Side-chain changes in an antibody Fv directed at a bacterial GTP-binding protein

The surface that this antibody Fv covers on its target, a bacterial GTP-binding protein, is largely helical, with an adjoining loop and charged side chains set among nonpolar ones. All structures and binding effects described here are computed, and none is measured.

The target sequence is: MHIDDHSLCNDFPQQRELILRLINGNEEFARIAEAYTRIDIEIHALEVDESPIGDDSMHQLKHQRSLLKDGLYERMMAAE

The starting design is: VH: EVKLQESGPSLVKPSQTLSLTCSVTGDSLFIPYWSWIRQFPGNRLEYMGFVLIDGSAYYNPSLKSRISITRDTSKNQYYLDLNSVTTEDTAVYYCANIFLDYWGQGTTVTVSS VL: DIELTQSPATLSVTPGNSVSISCRASQSVLSKNGIQLLFWYQQKSHESPRLLIKYASILESGIPSRFSGSGSGTDFTLSINSVETEDLAVYFCQQSLRLPRTFGGGTKLEIK

Backbone model:
Amino acid sequence: MHIDDHSLCNDFPQQRELILRLINGNEEFARIAEAYTRIDIEIHALEVDESPIGDDSMHQLKHQRSLLKDGLYERMMAAE
Amino acid sequence: EVKLQESGPSLVKPSQTLSLTCSVTGDSLFIPYWSWIRQFPGNRLEYMGFVLIDGSAYYNPSLKSRISITRDTSKNQYYLDLNSVTTEDTAVYYCANIFLDYWGQGTTVTVSS
Amino acid sequence: DIELTQSPATLSVTPGNSVSISCRASQSVLSKNGIQLLFWYQQKSHESPRLLIKYASILESGIPSRFSGSGSGTDFTLSINSVETEDLAVYFCQQSLRLPRTFGGGTKLEIK
């Protein structure tokens, strides 16, 4: 998967090479990174679109994005 | 691996409420937000809506508040209610995750007198 | 709503030949981050849809490499190189840029 959204790499610029290596070499990490990227894209699109989705739903999506990011970070630290 | 299974009646009379259940099994590291999609005779697909963990939901405006999507997290089940059905609601009904990469097998619902 | 128009509606092909299926969106499906929120699905008879191509051009895991996607903005193409008999199906494009999510009308691929 080649999501050049760079959301995760933008969050952790000093670990970019590690992130790319893990995405290419660890199936579980790659699936979580894809989910993070997909939810980030959806949040961005909904914010721009003035979607009828409620504030609580938007906050829930943002919370889940944070949980995915934290899980990716934890796995990155374990791989160092 | 996540598995989804739709269940409910295959025949519903006009003006009644169509009620379907999506049962989800398997472990997931992702957000288990679930969508309902239906497929009419002739293959046309319609996105119906989704429900989030907190119970908030999005509904396709085309369903004009006839639709309700709810969940019971203790049973890991998600529900579709469609009120005041007509023969035009005859379709195969699918549940799927919010990203539309995991789909159930679908359940055929016929609305007929 | 973003309307997706597929062409052709039906396509007949001899195994081993290549085909292309078109999807035209009524509005761009390009996100501000430069990602095409356009997806392709395969649906065989009596089965649920199966994701083939994500983000217009990225092959889903487990999908044969004879499938590929291309395009940007409003015009997208699914290509099948060297069609096999197992590719008999209806193919749909789907957009996720705007709610409601919408699907194309489908293209039925028939094998001669």
């Amino acid at each position: 998967m080649h999501i050049d959204d760079h959301s995760l790499c933008n969050d952790f610029p000093q670990q970019r090479e590690l992130i790319l290596r893990l995405i290419n070499g660890n199936e579980e990490f790659a699936r979580i990174a894809e989910a993070y990227t997909r939810i980030d894209i959806e949040i961005h699109a909904l914010e721009v679109d003035e979607s009828p989705i409620g504030d609580d739903s938007m906050h829930q999506l943002k919370h889940q994005r944070s949980l995915l990011k934290d899980g990716l970070y934890e796995r990155m630290m374990a791989a160092e | 691996e996540v598995k989804l299974q739709e269940s409910g009646p295959s025949l519903v009379k006009p003006s009644q409420t169509l009620s379907l259940t999506c049962s989800v099994t398997g472990d997931s590291l992702f957000i288990p937000y679930w969508s309902w999609i239906r497929q009419f005779p002739g293959n046309r697909l319609e996105y119906m809506g989704f429900v989030l963990i907190d119970g908030s939901a999005y509904y396709n405006p085309s369903l004009k508040s006839r639709i309700s999507i709810t969940r019971d997290t203790s049973k890991n089940q998600y529900y579709l209610d469609l009120n005041s059905v007509t023969t035009e609601d005859t379709a195969v009904y699918y549940c799927a995750n919010i990203f539309l990469d995991y789909w159930g097998q679908g359940t055929t619902v016929t609305v007929s007198s | 709503d973003i309307e997706l128009t597929q062409s052709p509606a039906t396509l007949s092909v001899t195994p081993g030949n290549s085909v292309s299926i078109s999807c035209r969106a009524s509005q761009s499906v390009l996100s501000k981050n430069g990602i095409q929120l356009l997806f392709w699905y395969q649906q065989k008879s009596h089965e649920s849809p199966r994701l083939l191509i994500k983000y217009a051009s990225i092959l889903e895991s487990g999908i044969p490499s004879r499938f590929s996607g291309s395009g940007s903005g409003t015009d997208f193409t699914l290509s099948i190189n060297s069609v096999e008999t197992e590719d008999l199906a209806v193919y749909f494009c789907q957009q996720s840029l705007r709610l409601p999510r919408t699907f194309g009308g489908g293209t039925k691929l028939e094998i001669k």

Residues are numbered sequentially along each chain, without an antibody numbering scheme.

The first candidate makes the change light R101K in CDR-L3, where arginine forms a salt bridge with target E42. With this change, predicted affinity climbs sharply. Lysine keeps the bridge, and contacts appear between heavy D27, L52 and Y58 and target R31, L61 and I53, respectively. Its smaller charged group may let the heavy chain settle closer. This candidate becomes the current lead.

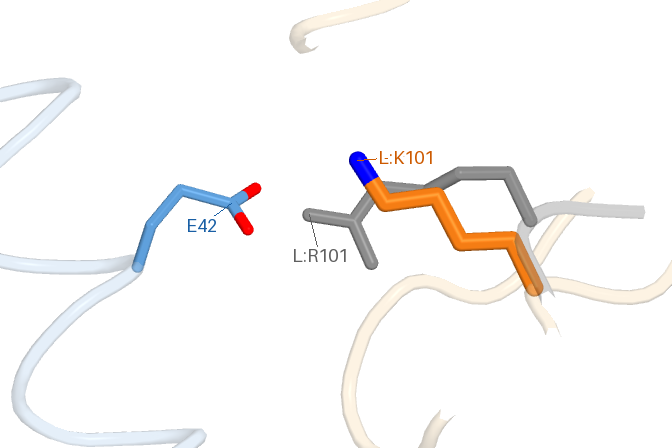
Light R101K beside target E42, with the old side chain gray, the new one orange and the target's residues blue. Here and below, any dashes link polar atoms that lie close in one sampled model; the text goes by what most predictions agree on, which may be fewer bonds.

The next candidate pairs heavy S56H with light Y55W. The serine hydrogen-bonds to target S57, while the tyrosine lies against target I3, R38 and I41 and hydrogen-bonds to R38. In silico, the pair should lower affinity. Histidine finds no stable partner, and tryptophan gives up I3 and the bond to R38. Either lost hydrogen bond could contribute.

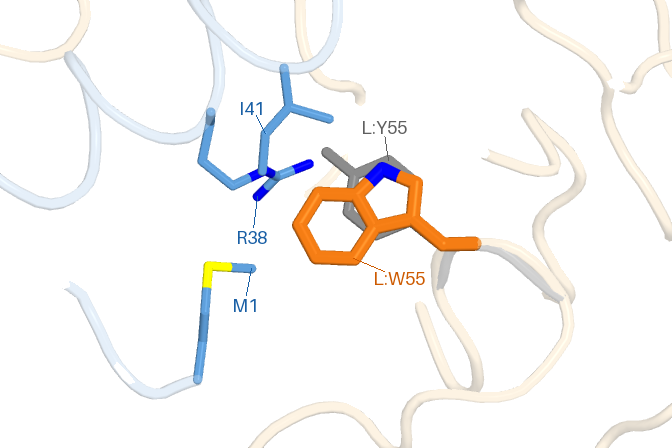
Light Y55W with target M1, R38 and I41, the old binder superimposed on the new pose.

Heavy D54Q and I98L alter an aspartate that meets target Q60, partly through a backbone hydrogen bond, and a CDR-H3 isoleucine without a persistent contact. The variant is predicted to be affinity-enhancing and becomes the current lead. Glutamine stays against Q60 without the bond, leucine grazes target E42 and L61, and light N33 reaches target H44, while heavy S56 loses its hydrogen bond. These contacts do not readily explain the gain.

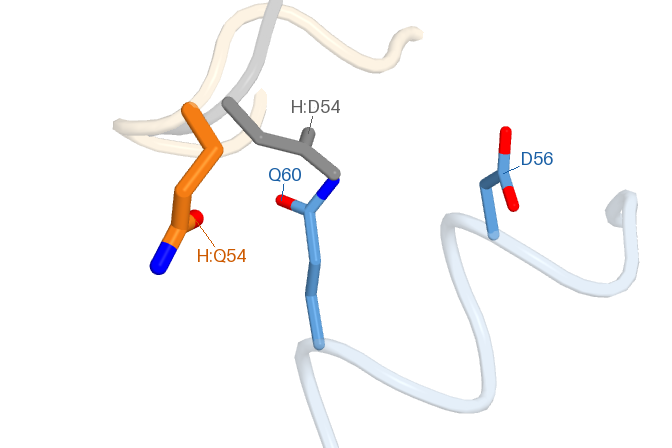
Heavy D54Q with target D56 and Q60.

Heavy I31L, heavy L52M and light N33D come together. The isoleucine rests on target A35 and I39, the leucine on target S57, Q60 and L61, and the asparagine on target H44. Where these changes are made, modelled affinity falls. Methionine keeps the same partners and aspartate adds a hydrogen bond to H44, but heavy L31 disengages. The loss of that nonpolar packing may outweigh the new bond.

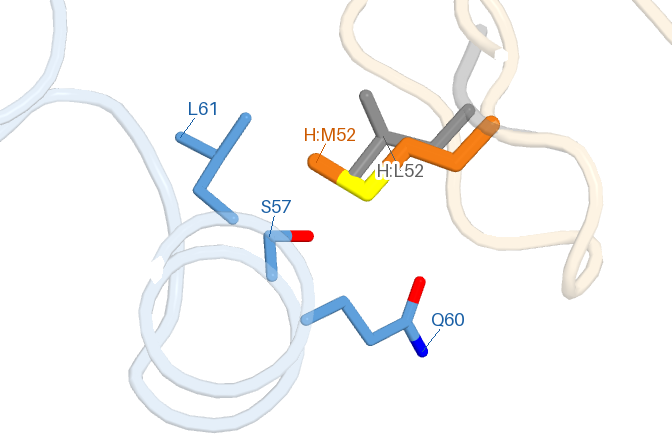
Heavy L52M with target S57, Q60 and L61.

Light L97F enlarges a CDR-L3 leucine that sits on target A45. By computation, it should weaken binding. The ring only brushes A45, and light N33 leaves target H44, suggesting that phenylalanine fits this spot less well despite its greater nonpolar surface.

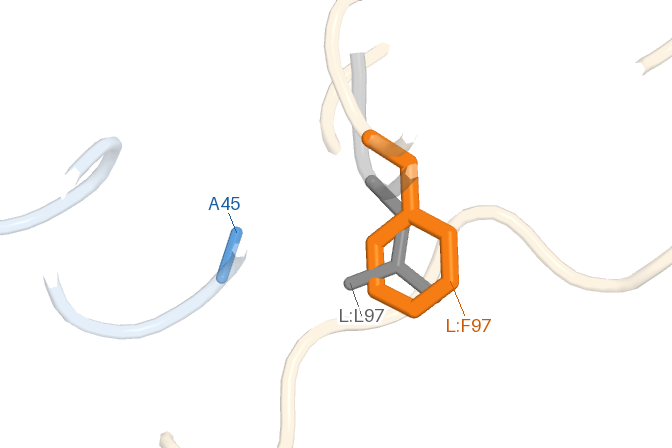
Light L97F beside target A45.

Heavy D101G removes the CDR-H3 carboxylate that pairs with target R38. The prediction classes it as affinity-lowering. Glycine makes no lasting contact, and heavy I31 parts from target I39. New hydrogen bonds from heavy Y33 and S56 apparently cannot make up for the salt bridge, and glycine may also loosen the loop.

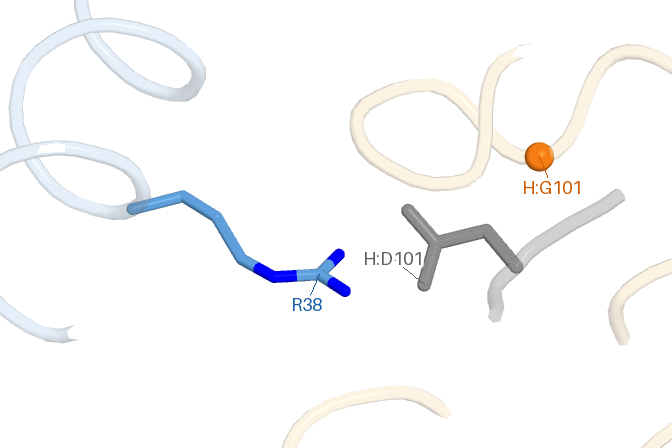
Heavy D101G beside target R38.

Another candidate combines heavy L100F, at a position with no regular target contact, with light L97V and L99A, whose leucines cover target A45 and target L46 and P52, respectively. Predicted affinity drops steeply. Phenylalanine gains no partner, valine scarcely reaches A45, alanine retains only P52, and heavy D101 loses its salt bridge. Shortening both light-chain leucines probably weakens packing, though the heavy-chain change may share responsibility.

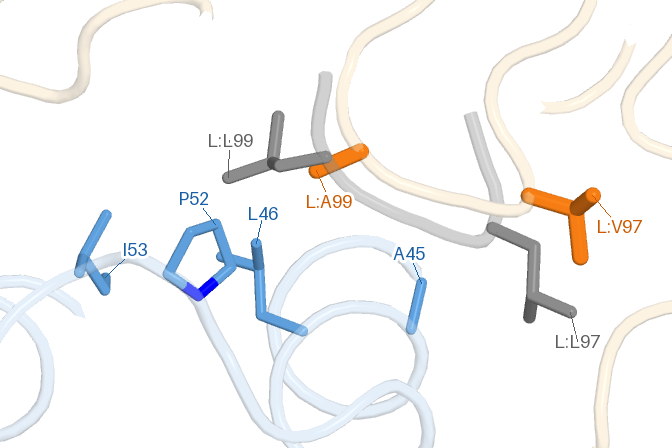
Light L99A and L97V with target A45, L46, P52 and I53.

Light Y55W returns alongside light L99V, replacing the tyrosine on target I3, R38 and I41 and the leucine on target L46 and P52. In silico, this should lower affinity greatly. Valine keeps both partners, whereas tryptophan again loses I3 and the hydrogen bond to R38. The repetition suggests that tyrosine's hydroxyl and smaller ring suit the site, although neither candidate isolates that change.

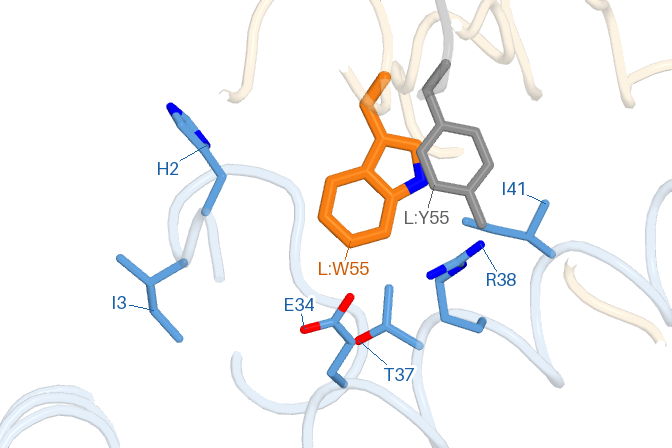
Light Y55W among target I3, E34, R38 and I41.

Heavy Y58E and light N33F replace a tyrosine against target P52 and I53 and an asparagine against target H44. The variant is computed to be roughly affinity-preserving, and the current lead stands. Glutamate leaves P52, keeps I53 and hydrogen-bonds to target S57 and the backbone of target G54, while phenylalanine stays on H44. Polar gains may balance the lost packing.

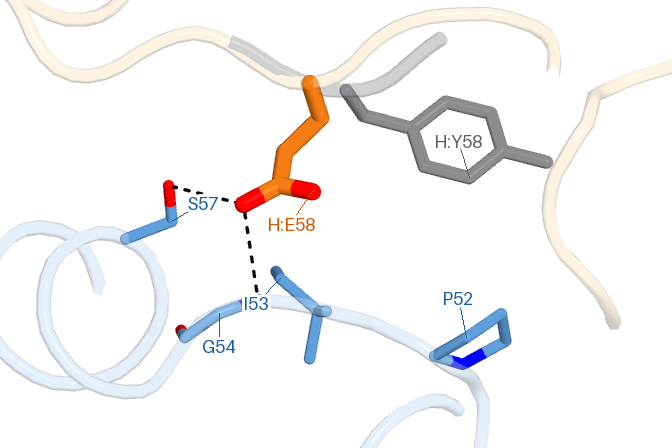
Heavy Y58E with target P52, I53, G54 and S57.

Heavy D27E lengthens the acid paired with target R31, and light I35L reshapes a side chain touching target H6 and I41. With both in place, modelled affinity declines. Leucine keeps its partners and adds target I3, but glutamate loses the salt bridge. That bridge seems to depend on side-chain length as well as charge.

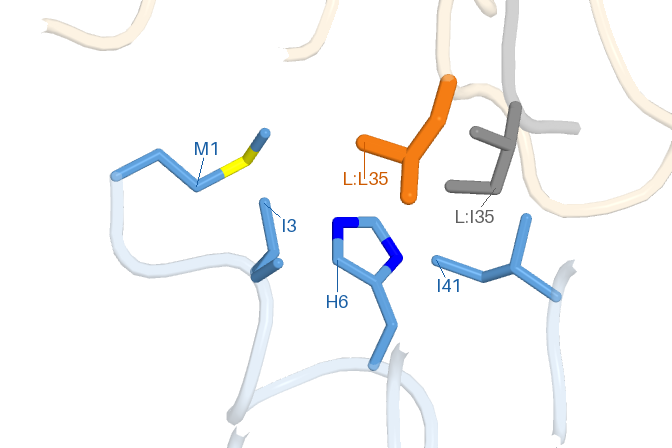
Light I35L with target M1, I3, H6 and I41.

Heavy L52F and light R98P alter the leucine over target S57, Q60 and L61 and an arginine that skims target A45 and V48. Calculation indicates much weaker binding. Phenylalanine keeps the leucine's partners, proline has none, and heavy F30, I31 and S56 each lose a contact. The ring may displace the heavy chain, or proline may distort CDR-L3.

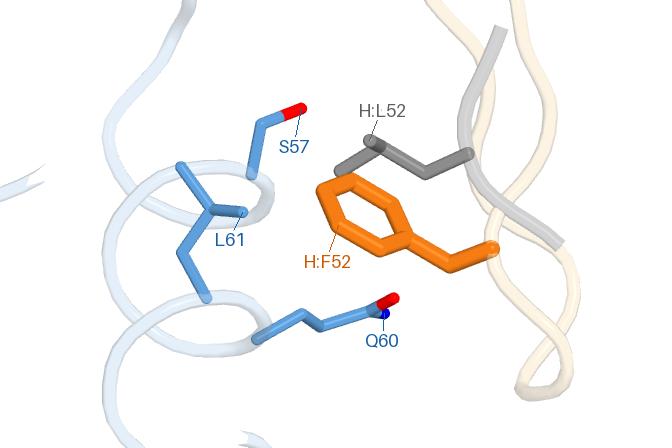
Heavy L52F with target S57, Q60 and L61.

Heavy I53S, Q54D and A57T all fall in CDR-H2, where the isoleucine has no stable contact, the glutamine lies on target Q60 and the alanine grazes target S57. The variant is predicted to enhance affinity and becomes the current lead. Serine hydrogen-bonds to Q60, as heavy Y33 now does, and heavy S56 regains its bond to S57. The restored aspartate and the threonine contact the target much as their predecessors do. The added hydrogen bonds plausibly explain the gain, but no single change can be credited.

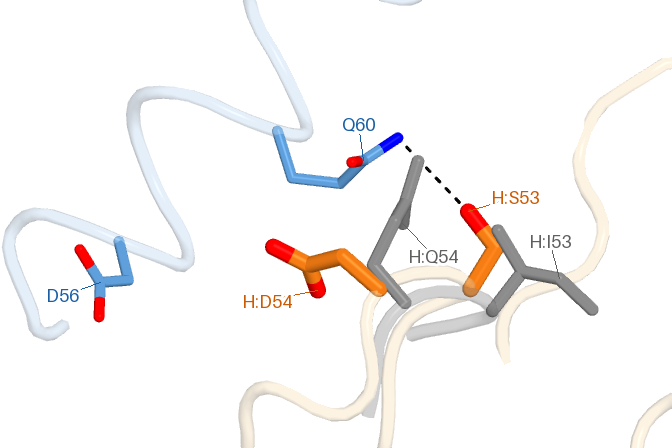
Heavy Q54D and I53S with target D56 and Q60.

Heavy L52W, heavy D101F and light L99R replace, in turn, the leucine on target S57, Q60 and L61, the aspartate bridging to target R38, and the leucine on target L46, P52 and I53. Here predicted affinity falls sharply. The binder cannot be placed reliably, so its new contacts are unknown. Crowding, a missing salt bridge and a charge on a nonpolar patch are all possible causes.

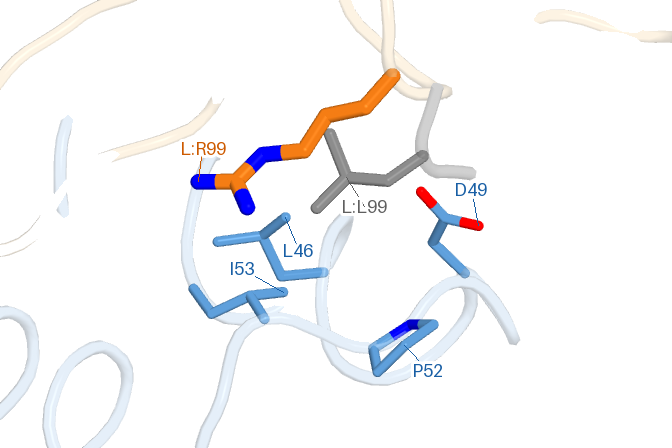
Light L99R with target L46, D49, P52 and I53.

Light L97V, now alone, shortens the leucine on target A45. In silico, it should reduce affinity. Valine makes only marginal contact with A45, and light Y55 loses its hold on target R38. Since phenylalanine also fares worse here, leucine's particular reach and shape appear to matter.

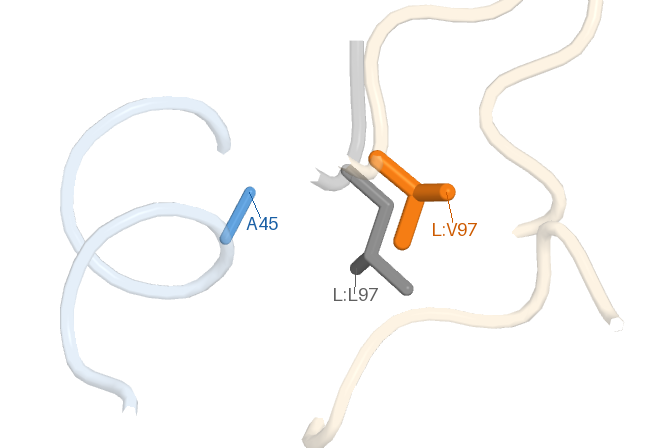
Light L97V beside target A45.

Heavy D27Y, L29T and L52G affect the salt bridge to target R31, a glancing contact with target R31 and A35, and the packing over target S57, Q60 and L61. The variant is computed to be strongly affinity-lowering. No dependable binding geometry emerges, so blaming the missing charge or the gap left by glycine remains conjecture.

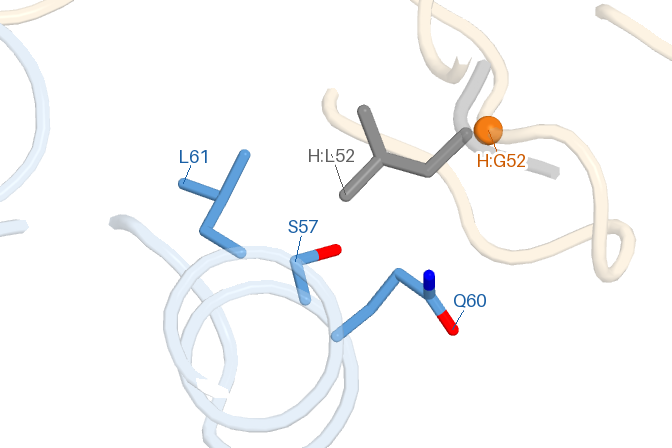
Heavy L52G with target S57, Q60 and L61, the variant superimposed on the earlier design's pose.

Heavy L98I and F99M accompany light L99F. Heavy L98 grazes target E42 and L61, heavy F99 covers target R38, I39 and E42, and light L99 covers target L46, P52 and I53. With these changes, modelled affinity drops markedly. Isoleucine loses contact and methionine only brushes the ring's former partners, while the light-chain phenylalanine retains its neighbors. Loss of the broad aromatic face in CDR-H3 is a likely contributor.

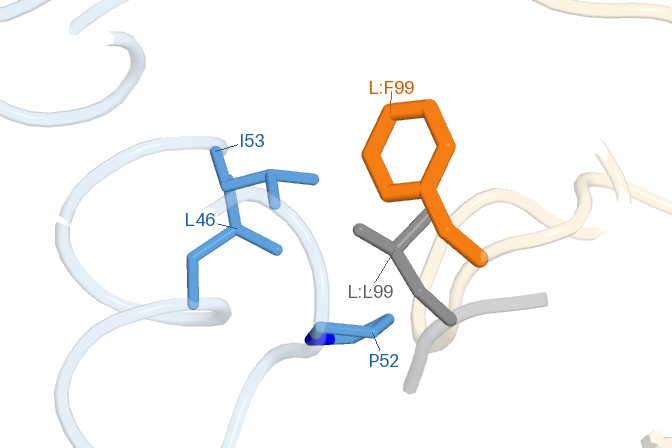
Light L99F with target L46, P52 and I53.

The best design overall carries light R101K with heavy I53S, A57T and I98L, heavy position 54 having returned to aspartate. It is predicted to bind far better than the start, with moderate confidence in the modelled interface.

Its sequence is: VH: EVKLQESGPSLVKPSQTLSLTCSVTGDSLFIPYWSWIRQFPGNRLEYMGFVLSDGSTYYNPSLKSRISITRDTSKNQYYLDLNSVTTEDTAVYYCANLFLDYWGQGTTVTVSS VL: DIELTQSPATLSVTPGNSVSISCRASQSVLSKNGIQLLFWYQQKSHESPRLLIKYASILESGIPSRFSGSGSGTDFTLSINSVETEDLAVYFCQQSLRLPKTFGGGTKLEIK

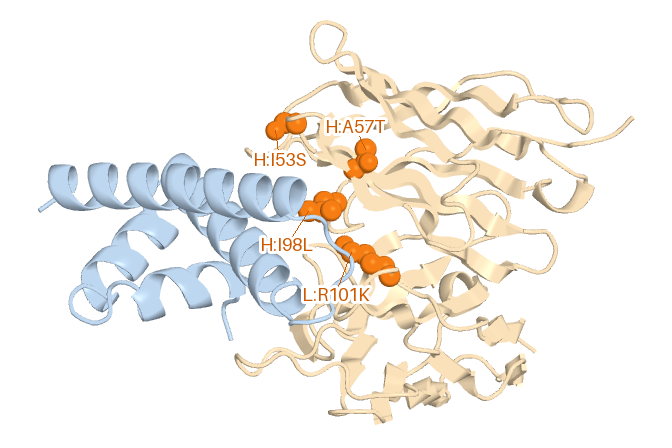
The final complex, with the target pale blue, the binder pale orange and side chains that differ from the start as orange spheres.

The predictions favor a binder that answers the target's charges with suitably sized partners: aspartates at heavy 27 and 101 for target R31 and R38, and lysine over arginine at light 101 for target E42. They favor aromatic packing around target R38 from heavy F99 and light Y55, and aliphatic packing from heavy I31 on target A35 and I39, heavy L52 on target S57, Q60 and L61, light L97 on target A45, and light L99 on target L46, P52 and I53. Hydroxyl groups at heavy 33, 53 and 56 appear to suit target Q60 and S57, while heavy 58 and light 33 tolerate a joint substitution.

Single changes argue most directly against removing the heavy D101 carboxylate or resizing light L97. Combined changes argue more tentatively against tryptophan at light 55 and against replacing heavy D27, L52 or F99 or light L99.